# Designing a three-helix minibinder against a YbaB/EbfC family protein

The surface this binder covers is mostly helical and mostly greasy: a strip of leucine, methionine and alanine side chains, edged by lysines and a few polar groups. It belongs to a nucleoid-associated protein of the YbaB/EbfC family from Candidatus Woykebacteria.

Target sequence: MYDLKRKADAVKKELESEIIDVEVGGVKVRINGAQKIQKIEYSDSVDPNKLKDAINKALDESQKVAAKRMQGMMGGLSGLQDLLKG

Starting binder, 74 residues: SSPAERAKEIMRSIVSLMMEYLANSGGDADYIISKIRNKLAELEEYVKKNIDKLPEKVKKLVELVIDLVKILLQ

Predicted starting complex, target first:
């Protein structure tokens, strides 16, 4: 389990450093792979619905990145499953 | 069954659900995520209630499972 925890910590750190940029209706959102919004750019005349859409899209893309990184840990999860049986 | 065995049973359910979620590429995720959250709440409550009865190794496994769920579900 010590090795799996180290891998999990490494994935978390990698997600924090991964940057995703999205744009919806002129609203630009920068978010990291750990769902922390870094920056939002929009005009003074922004439609609040476009702001909502851009933020939701950024959150969705961040989650997809996180899930993809966690797929690399599938073997570790299988090993943990076996350990929990015995 | 012992508190250690019950805690392991709950953790096995959580790990199985995480593997199911990852195998689905996250596409049909909301149902699986809600099941993970419910099982995590069950685990946390059980551990809180039984902390003095759990071996240290089991407590460390609980910490690991919680960390993995947090990474997955953020």
């Amino acid at each position: 389990m010590y090795d799996l925890k180290r891998k999990a910590d490494a994935v978390k750190k990698e997600l924090e450093s991964e940057i995703i940029d999205v744009e919806v209706g002129g609203v630009k959102v920068r978010i990291n792979g750990a769902q922390k919004i870094q920056k939002i750019e929009y005009s003074d005349s922004v439609d609040p619905n476009k702001l909502k859409d851009a933020i939701n899209k950024a959150l969705d893309e961040s989650q997809k990145v996180a899930a993809k990184r966690m797929q690399g840990m599938m073997g570790g999860l299988s090993g943990l499953q076996d350990l929990l049986k015995g | 069954s012992s508190p250690a065995e019950r805690a392991k049973e709950i953790m096995r359910s959580i790990v199985s659900l995480m593997m199911e979620y990852l195998a689905n590429s996250g596409g049909d995720a909301d149902y699986i995520i809600s099941k993970i959250r419910n099982k995590l709440a069950e685990l946390e409550e059980y551990v809180k209630k039984n902390i003095d009865k759990l071996p240290e190794k089991v407590k460390k496994l609980v910490e690991l499972v919680i960390d993995l769920v947090k990474i997955l579900l953020q």

On the target, Met1, Leu4, Ala8, Ala67, Met70, Met74, Leu77, Leu80 and Leu84 form the nonpolar strip. Lys5, Lys64 and Lys85 bring positive charge, and Gln63, Gln71 and Gln81 offer hydrogen bonds. The binder meets this surface mainly with helix 1 and helix 3. Structures and effects alike are computed, not measured: each effect rests on how a structure prediction model scores the interface.

## 1. Positions 22, 64 and 65

The first candidate carries leucine 22 to phenylalanine, leucine 64 to alanine and valine 65 to leucine. Its affinity for the target is estimated to be lower than that of the starting design, which stays the working design. In helix 1, the binder's Leu22 nestles against target Ala67, Met70, Gln71 and Met74, and its backbone hydrogen-bonds to Gln71. In helix 3, Leu64 covers Met1, Lys5 and Leu80, while Val65 only grazes Leu80. The candidate's pose is too uncertain to show new contacts. Alanine's small size at 64 may contribute, but the three mutations can't be separated.

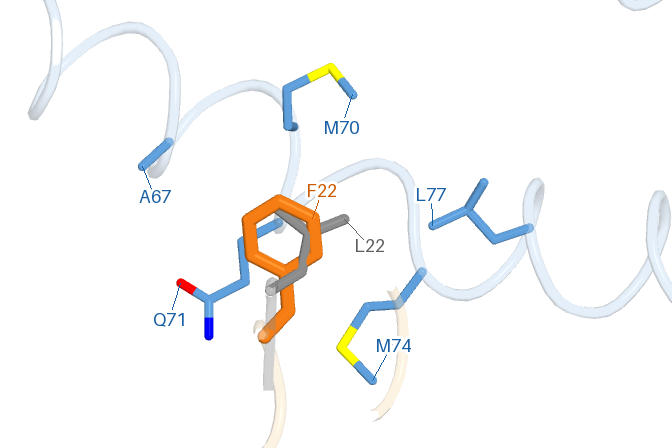
Close-up of leucine 22 to phenylalanine, with the old side chain in gray, the new one in orange, and target residues Ala67, Met70, Gln71, Met74 and Leu77 in blue. These views use one predicted model apiece and draw its polar contacts as dashes; the text goes by what most predictions agree on, which may be fewer bonds.

## 2. Positions 11, 61 and 68

Next come methionine 11 to threonine, leucine 61 to methionine and leucine 68 to tryptophan. The story with this candidate is that it is predicted to bind the target worse, so none of the three is kept. Met11, in helix 1, rests on target Leu84. In helix 3, Leu61 sits against Met1, and Leu68 lies lightly beside a greasy group that includes Leu4, Ala8 and Met70. No trustworthy pose shows what replaces these contacts. Threonine is smaller and more polar than methionine, which may suit Leu84 less well.

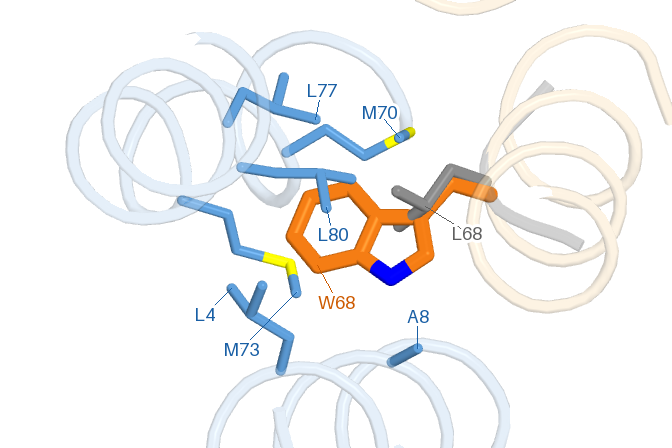
Close-up of leucine 68 to tryptophan, with target residues Leu4, Ala8, Met70, Met73, Leu77 and Leu80.

## 3. Positions 21, 22 and 25

This candidate combines tyrosine 21 to proline, leucine 22 to threonine and serine 25 to leucine. Applied to the working design, the set is predicted to disfavor binding, and it is dropped. Tyr21, near the end of helix 1, hydrogen-bonds to target Gln63 and covers Ala67. Leu22 fills the neighboring space by Met70 and Met74, and Ser25, in the loop, brushes Gln71. The new arrangement is not predicted reliably. A likely contributor is proline, which tends to disrupt helices.

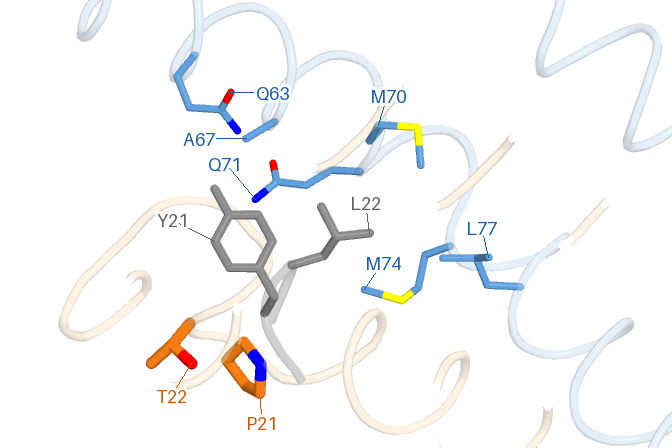
Close-up of leucine 22 to threonine and tyrosine 21 to proline, laid onto the earlier design's pose, with target residues Gln63, Ala67, Met70, Gln71, Met74 and Leu77.

## 4. Positions 61, 64 and 73

Here the mutations are leucine 61 to lysine, leucine 64 to tyrosine and leucine 73 to glutamine. Binding is evaluated for all three together, and they are predicted to hurt it; the working design stands. Lys61 leaves target Met1 for Leu84. Tyr64 keeps Leu64's contacts, adds Tyr2 and gains a hydrogen bond to the backbone of Met1. Gln73 makes only light contact with Lys12. Meanwhile, the binder's Leu22 loses Ala67 and its backbone hydrogen bond to Gln71. Placing a charged lysine on a greasy patch may be part of the cost.

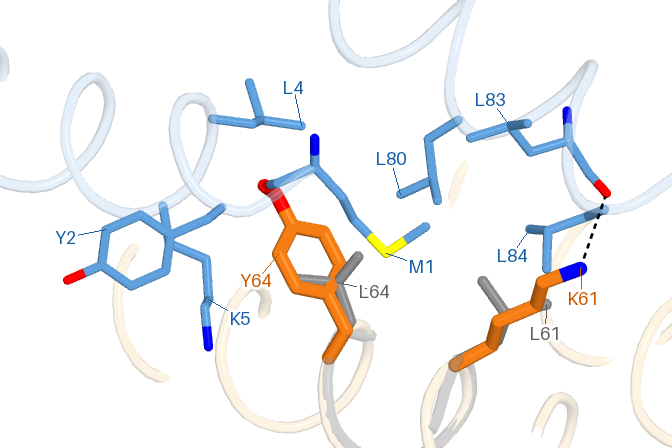
Close-up of leucine 64 to tyrosine and leucine 61 to lysine, the old binder laid onto the new pose, with target residues Met1, Tyr2, Leu4, Lys5, Leu80, Leu83 and Leu84.

## 5. Positions 25, 27 and 32

The mutations are serine 25 to glycine, glycine 27 to glutamate and isoleucine 32 to threonine. The binder with this set is predicted to outbind the working design and takes its place, carrying all three forward. In the loop after helix 1, Gly27 has no steady partner, whereas Glu27 forms a salt bridge with target Lys64. Gly25 lightly touches Lys64, Ala67 and Gln71. Position 32, in helix 2, has no steady contact before or after. The new pairing of opposite charges plausibly helps, though it is not tested alone.

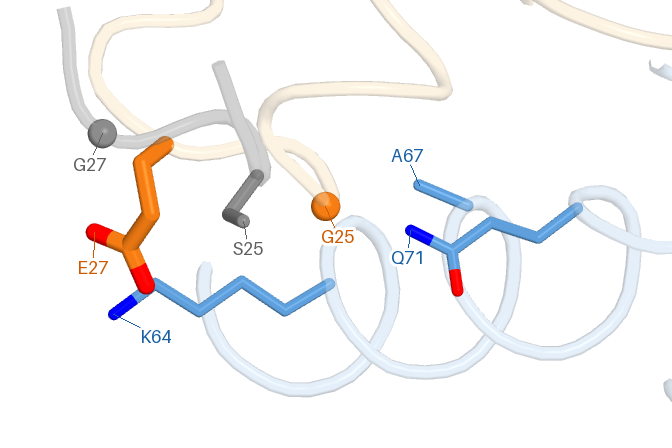
Close-up of serine 25 to glycine and glycine 27 to glutamate, with target residues Lys64, Ala67 and Gln71.

## 6. Positions 11, 21 and 23

This candidate has methionine 11 to phenylalanine, tyrosine 21 to arginine and alanine 23 to methionine, all in helix 1. Its affinity is estimated to be far lower than that of the working design, which is unchanged. Before mutation, Met11 lies on target Leu84, Tyr21 on Ala67, and Ala23 just reaches Gln71 and Met74. The pose that follows is not dependable. Arginine's charge beside Ala67 is one possible problem, but the mutations arrive together.

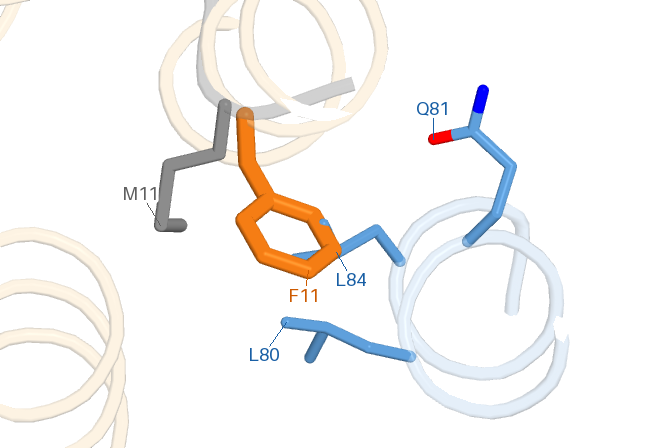
Close-up of methionine 11 to phenylalanine, laid onto the earlier design's pose, with target residues Leu80, Gln81 and Leu84.

## 7. Positions 12, 21 and 22

Three more helix 1 mutations follow: arginine 12 to lysine, tyrosine 21 to phenylalanine and leucine 22 to valine. The upshot is that this candidate is predicted to bind the target far better, and all three enter the working design. Lys12 still covers target Leu84 and Lys85 but gives up Arg12's hydrogen bonds to Gln81 and the backbone of Leu84. Phe21 spreads from Ala67 onto Ala66 and Met70. Val22 sits against Met70, Gln71 and Met74. The wider nonpolar contact of Phe21 is a reasonable, unisolated explanation.

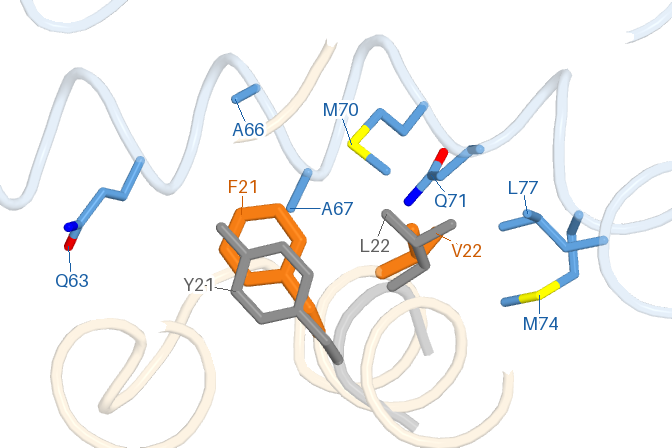
Close-up of leucine 22 to valine and tyrosine 21 to phenylalanine, with target residues Gln63, Ala66, Ala67, Met70, Gln71, Met74 and Leu77.

## 8. Positions 8, 11 and 60

The set is lysine 8 to arginine, methionine 11 to phenylalanine and lysine 60 to glutamate. Applied to the working design, it is predicted to disfavor binding strongly, and it is not adopted. Lys8 and Met11 both lean on target Leu84 from helix 1; Lys60, in helix 3, has no steady contact. The new contacts can't be read with confidence. Phenylalanine is bulkier and stiffer than methionine and may fit poorly at 11, although its effect is not isolated.

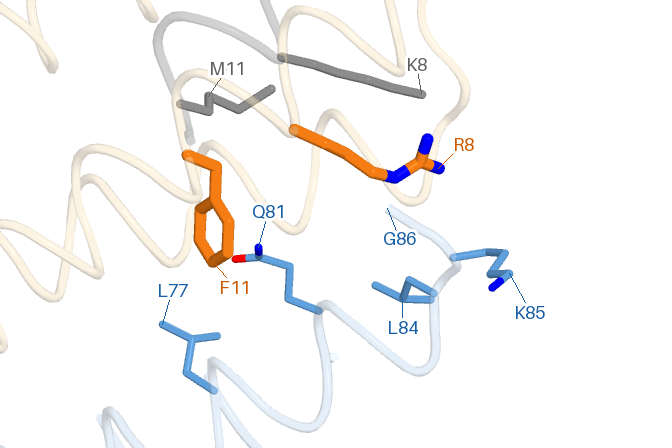
Close-up of lysine 8 to arginine and methionine 11 to phenylalanine, with target residues Leu77, Gln81, Leu84, Lys85 and Gly86.

## 9. Positions 12, 23 and 64

Now lysine 12 to glutamine, alanine 23 to valine and leucine 64 to alanine are combined. Binding is evaluated for the set, which is predicted to hurt it badly, so the working design keeps its residues. Gln12 holds target Leu84 and Lys85 and adds hydrogen bonds to Gln81 and the backbone of Leu84. Val23 touches Met74 as lightly as Ala23 does. Ala64, however, retains Met1 but loses Lys5 and Leu80. That lost coverage, from a smaller side chain, is the likeliest visible cause.

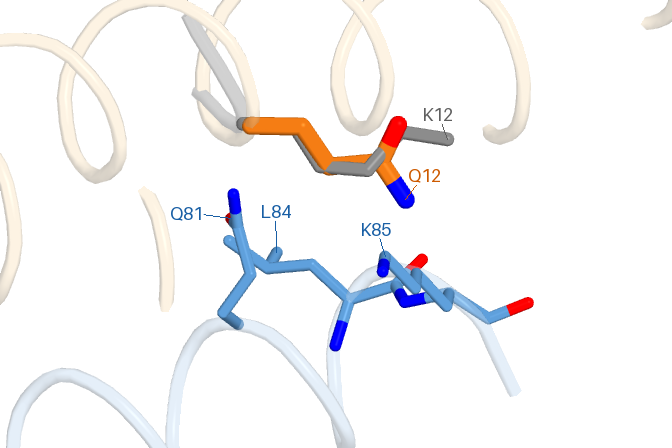
Close-up of lysine 12 to glutamine, with target residues Gln81, Leu84 and Lys85.

## 10. Positions 12, 21 and 39

This candidate brings lysine 12 to arginine, phenylalanine 21 to leucine and lysine 39 to asparagine. The binder with these mutations is predicted to underperform the working design, which carries on without them. Arg12 regains hydrogen bonds to target Gln81 and the backbone of Leu84. Leu21 only skims Gln63 and Ala67, where Phe21 covers Ala66, Ala67 and Met70. Position 39, in helix 2, touches nothing steadily. Leucine lacks the broad aromatic face of phenylalanine, which may explain the loss.

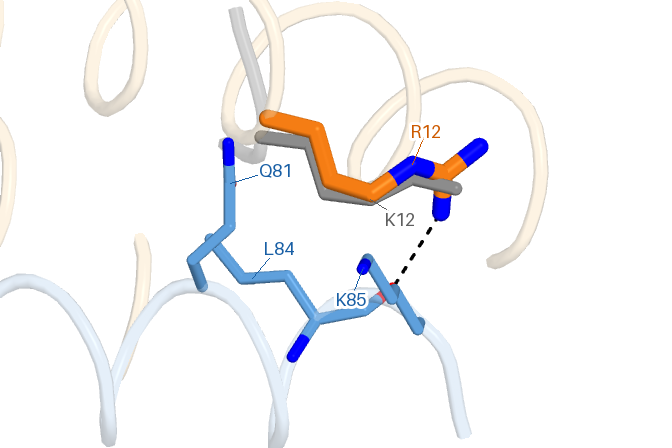
Close-up of lysine 12 to arginine, with target residues Gln81, Leu84 and Lys85.

## 11. Positions 12, 24 and 74

Here lysine 12 to arginine joins asparagine 24 to serine and glutamine 74 to asparagine. The candidate's affinity is estimated to be higher than that of the working design, and all three mutations are carried forward. Arg12 pairs its backbone with target Gln81 and its side chain with the backbone of Leu84, while still covering Leu84 and Lys85. Ser24 has no steady contact, and Asn74, at the chain's end, grazes Ala34 and Lys36. Arginine's added hydrogen bonding is a plausible source of the gain, not a proven one.

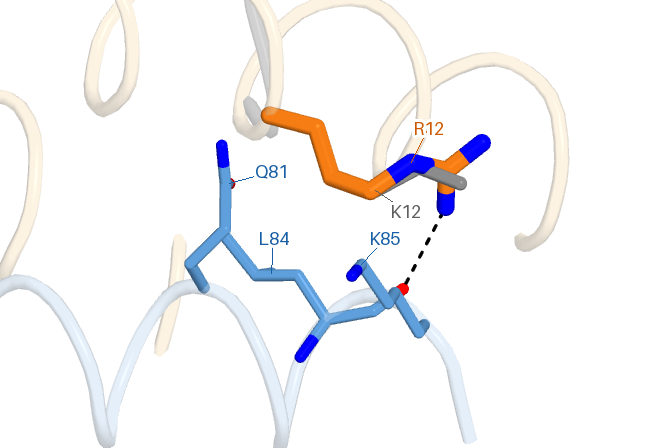
Close-up of lysine 12 to arginine, with target residues Gln81, Leu84 and Lys85.

## 12. Positions 8, 64 and 67

The mutations are lysine 8 to glutamine, leucine 64 to phenylalanine and aspartate 67 to glutamate. In short, this candidate is predicted to bind the target worse, and the working design stays put. Gln8 loses Lys8's hydrogen bond to the backbone of target Gly86 and only skims Leu84. Phe64 keeps Met1, Lys5 and Leu80 and adds Leu4, while Glu67 preserves the salt bridge with Lys5. The weakened contact at 8 is the clearest visible loss, and glutamine's shorter side chain may account for it.

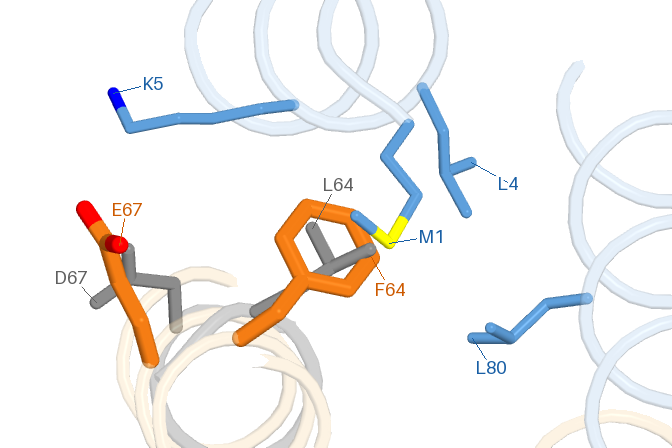
Close-up of leucine 64 to phenylalanine and aspartate 67 to glutamate, with target residues Met1, Leu4, Lys5 and Leu80.

## 13. Positions 19, 71 and 74

Methionine 19 to histidine, isoleucine 71 to tyrosine and asparagine 74 to leucine make up this candidate. Applied to the working design, they are predicted to disfavor binding by a wide margin, and they are discarded. His19 keeps its neighbors, target Met74, Leu77 and Ser78. Tyr71, in helix 3, gains hydrogen bonds to Asp9 and, through its backbone, to Lys12, but gives up Met70 and Met73. Leu74 loses its slight contacts. The new polar contacts may not repay the lost nonpolar ones.

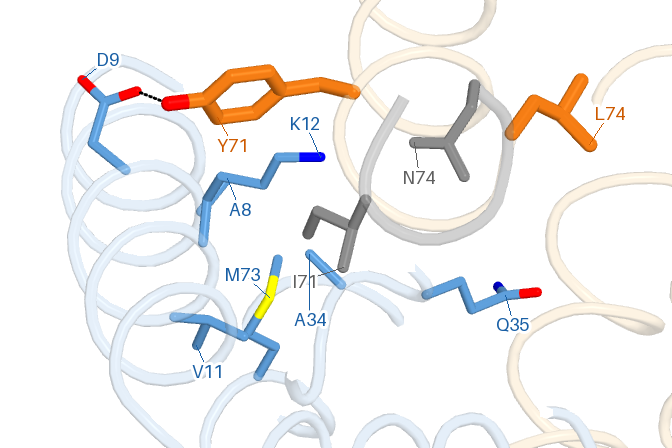
Close-up of isoleucine 71 to tyrosine and asparagine 74 to leucine, with target residues Ala8, Asp9, Val11, Lys12, Ala34, Gln35 and Met73.

## 14. Positions 22, 61 and 72

This set is valine 22 to asparagine, leucine 61 to glycine and leucine 72 to isoleucine. Binding is evaluated for the trio, and the prediction is that it hurts binding severely; nothing carries over. Val22 fits against target Met70, Gln71 and Met74, Leu61 lightly meets Leu80, Leu83 and Leu84, and Leu72 covers Met70. No reliable pose shows their replacements. Asparagine's polar side chain is probably a poor match for the methionines around 22.

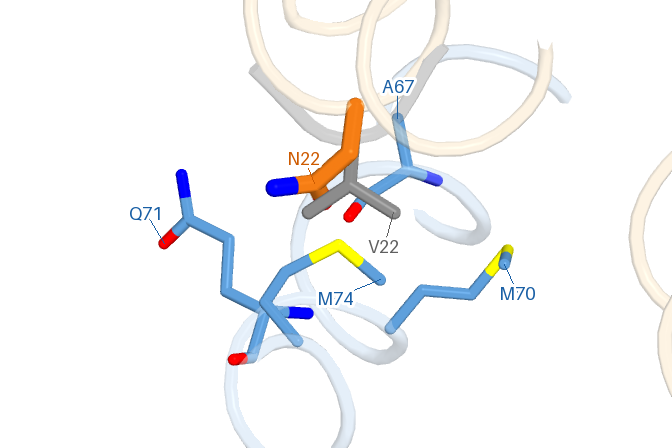
Close-up of valine 22 to asparagine, with target residues Ala67, Met70, Gln71 and Met74.

## 15. Positions 25, 30 and 70

Glycine 25 to serine, aspartate 30 to glutamate and lysine 70 to glutamine come next. The binder with this set is predicted to underperform the working design by a large margin, so all three are rejected. Asp30, in helix 2, hydrogen-bonds to target Gln63 despite the like charge of nearby Asp60; Glu30 reaches neither. Ser25 and Gln70 also lose their light contacts. Beyond the mutated sites, Phe21 lets go of Ala66 and Met70, and Glu27 loses its salt bridge with Lys64. The contacts don't show which mutation starts this retreat.

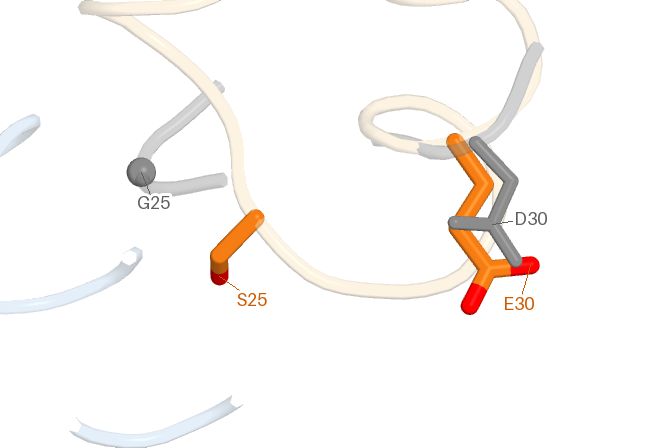
Close-up of glycine 25 to serine and aspartate 30 to glutamate, the old binder laid onto the new pose, with no target residue close enough to be drawn.

## 16. Positions 12, 15 and 64

This candidate pairs arginine 12 to tryptophan and valine 15 to threonine with leucine 64 to alanine. Its affinity is estimated to be far lower than that of the working design, which remains as it is. Trp12 keeps Arg12's packing and backbone hydrogen bond to target Gln81, but not the side-chain bond to the backbone of Leu84. Thr15 holds Leu77, Leu80 and Gln81 and adds a hydrogen bond to Gln81. Ala64 makes only slight contact with Met1. The small side chain at 64 again looks like a probable contributor.

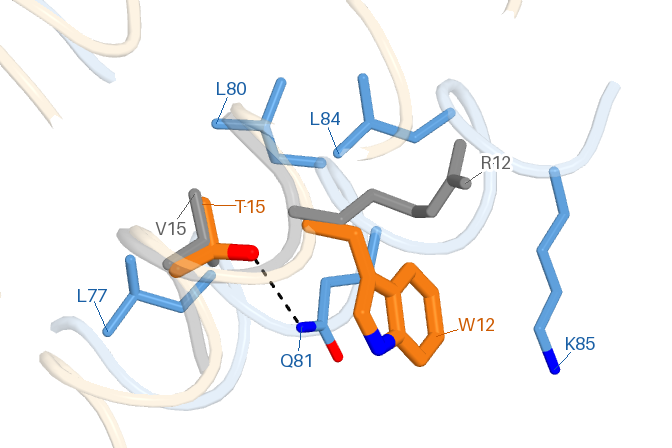
Close-up of arginine 12 to tryptophan and valine 15 to threonine, with target residues Leu77, Leu80, Gln81, Leu84 and Lys85.

## 17. Positions 22, 33 and 61

The mutations are valine 22 to alanine, isoleucine 33 to glutamate and leucine 61 to isoleucine. Put simply, this candidate is predicted to bind the target much worse, and the working design is left alone. Ala22 gains a backbone hydrogen bond to target Gln71 but loses Met74. Glu33, in helix 2, replaces packing on Gln63 with a hydrogen bond, and Ile61 settles on Met1 and Leu83. Phe21 also loses Ala66 and Met70. Alanine's smaller size may leave the methionine patch underfilled.

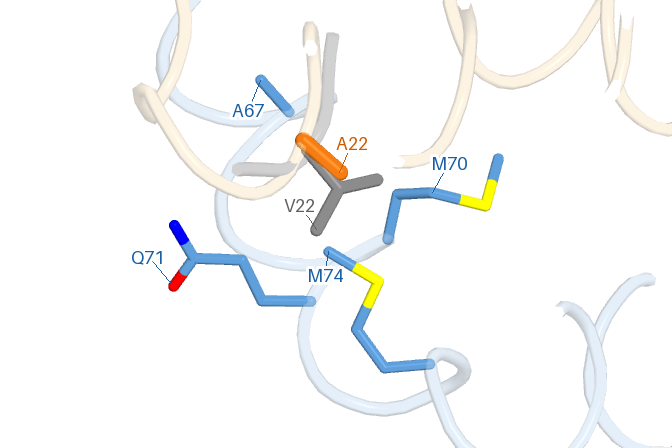
Close-up of valine 22 to alanine, with target residues Ala67, Met70, Gln71 and Met74.

## The final design

The best design overall is the candidate with arginine 12, serine 24 and asparagine 74, built on the earlier changes at 21, 22, 25, 27 and 32. It is predicted to bind far better than the starting design. Position 12 ends where it began, as arginine.

Final binder: SSPAERAKEIMRSIVSLMMEFVASGGEDADYTISKIRNKLAELEEYVKKNIDKLPEKVKKLVELVIDLVKILLN

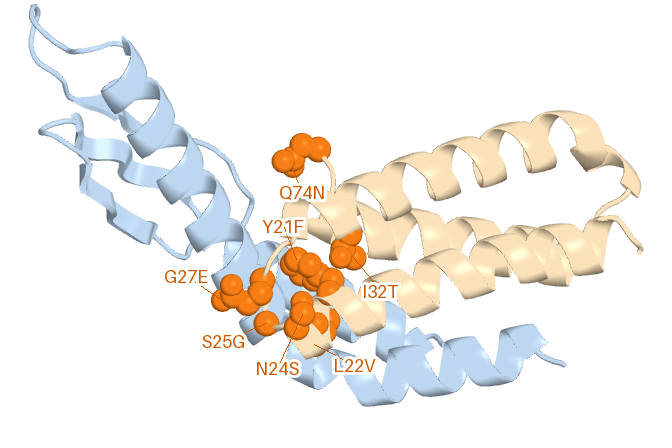
The whole final complex, with the target in pale blue, the binder in pale orange, and the side chains that differ from the start as orange spheres.

## What this target wants from a binder

The predictions favor a nonpolar core along helix 1. Position 21 does best as phenylalanine, over target Ala66, Ala67 and Met70; candidates with proline, arginine or leucine there all fare worse. Position 22 wants a mid-sized nonpolar side chain, with valine in the final design, while phenylalanine, threonine, asparagine and alanine all appear in losing sets. Methionine 11 is best left alone: threonine and phenylalanine both come with losses.

In helix 3, leucine 64 is the residue to keep. Alanine there accompanies a loss three times, and the larger tyrosine and phenylalanine bring no gain even though they keep its contacts. Isoleucine 71 serves the methionine patch better than tyrosine appears to.

Around this core, charge and hydrogen bonds should match the target's edges: glutamate 27 for Lys64, aspartate 67 for Lys5, and lysine 8 and arginine 12 near the strip's far end by Leu84. Glycine 25 and aspartate 30 seem worth preserving beside them.

What to avoid is shrinking or adding polarity to the core, and trusting a new hydrogen bond to make up for lost packing. Because every candidate changes three positions at once, these are leanings of the predictions rather than isolated effects.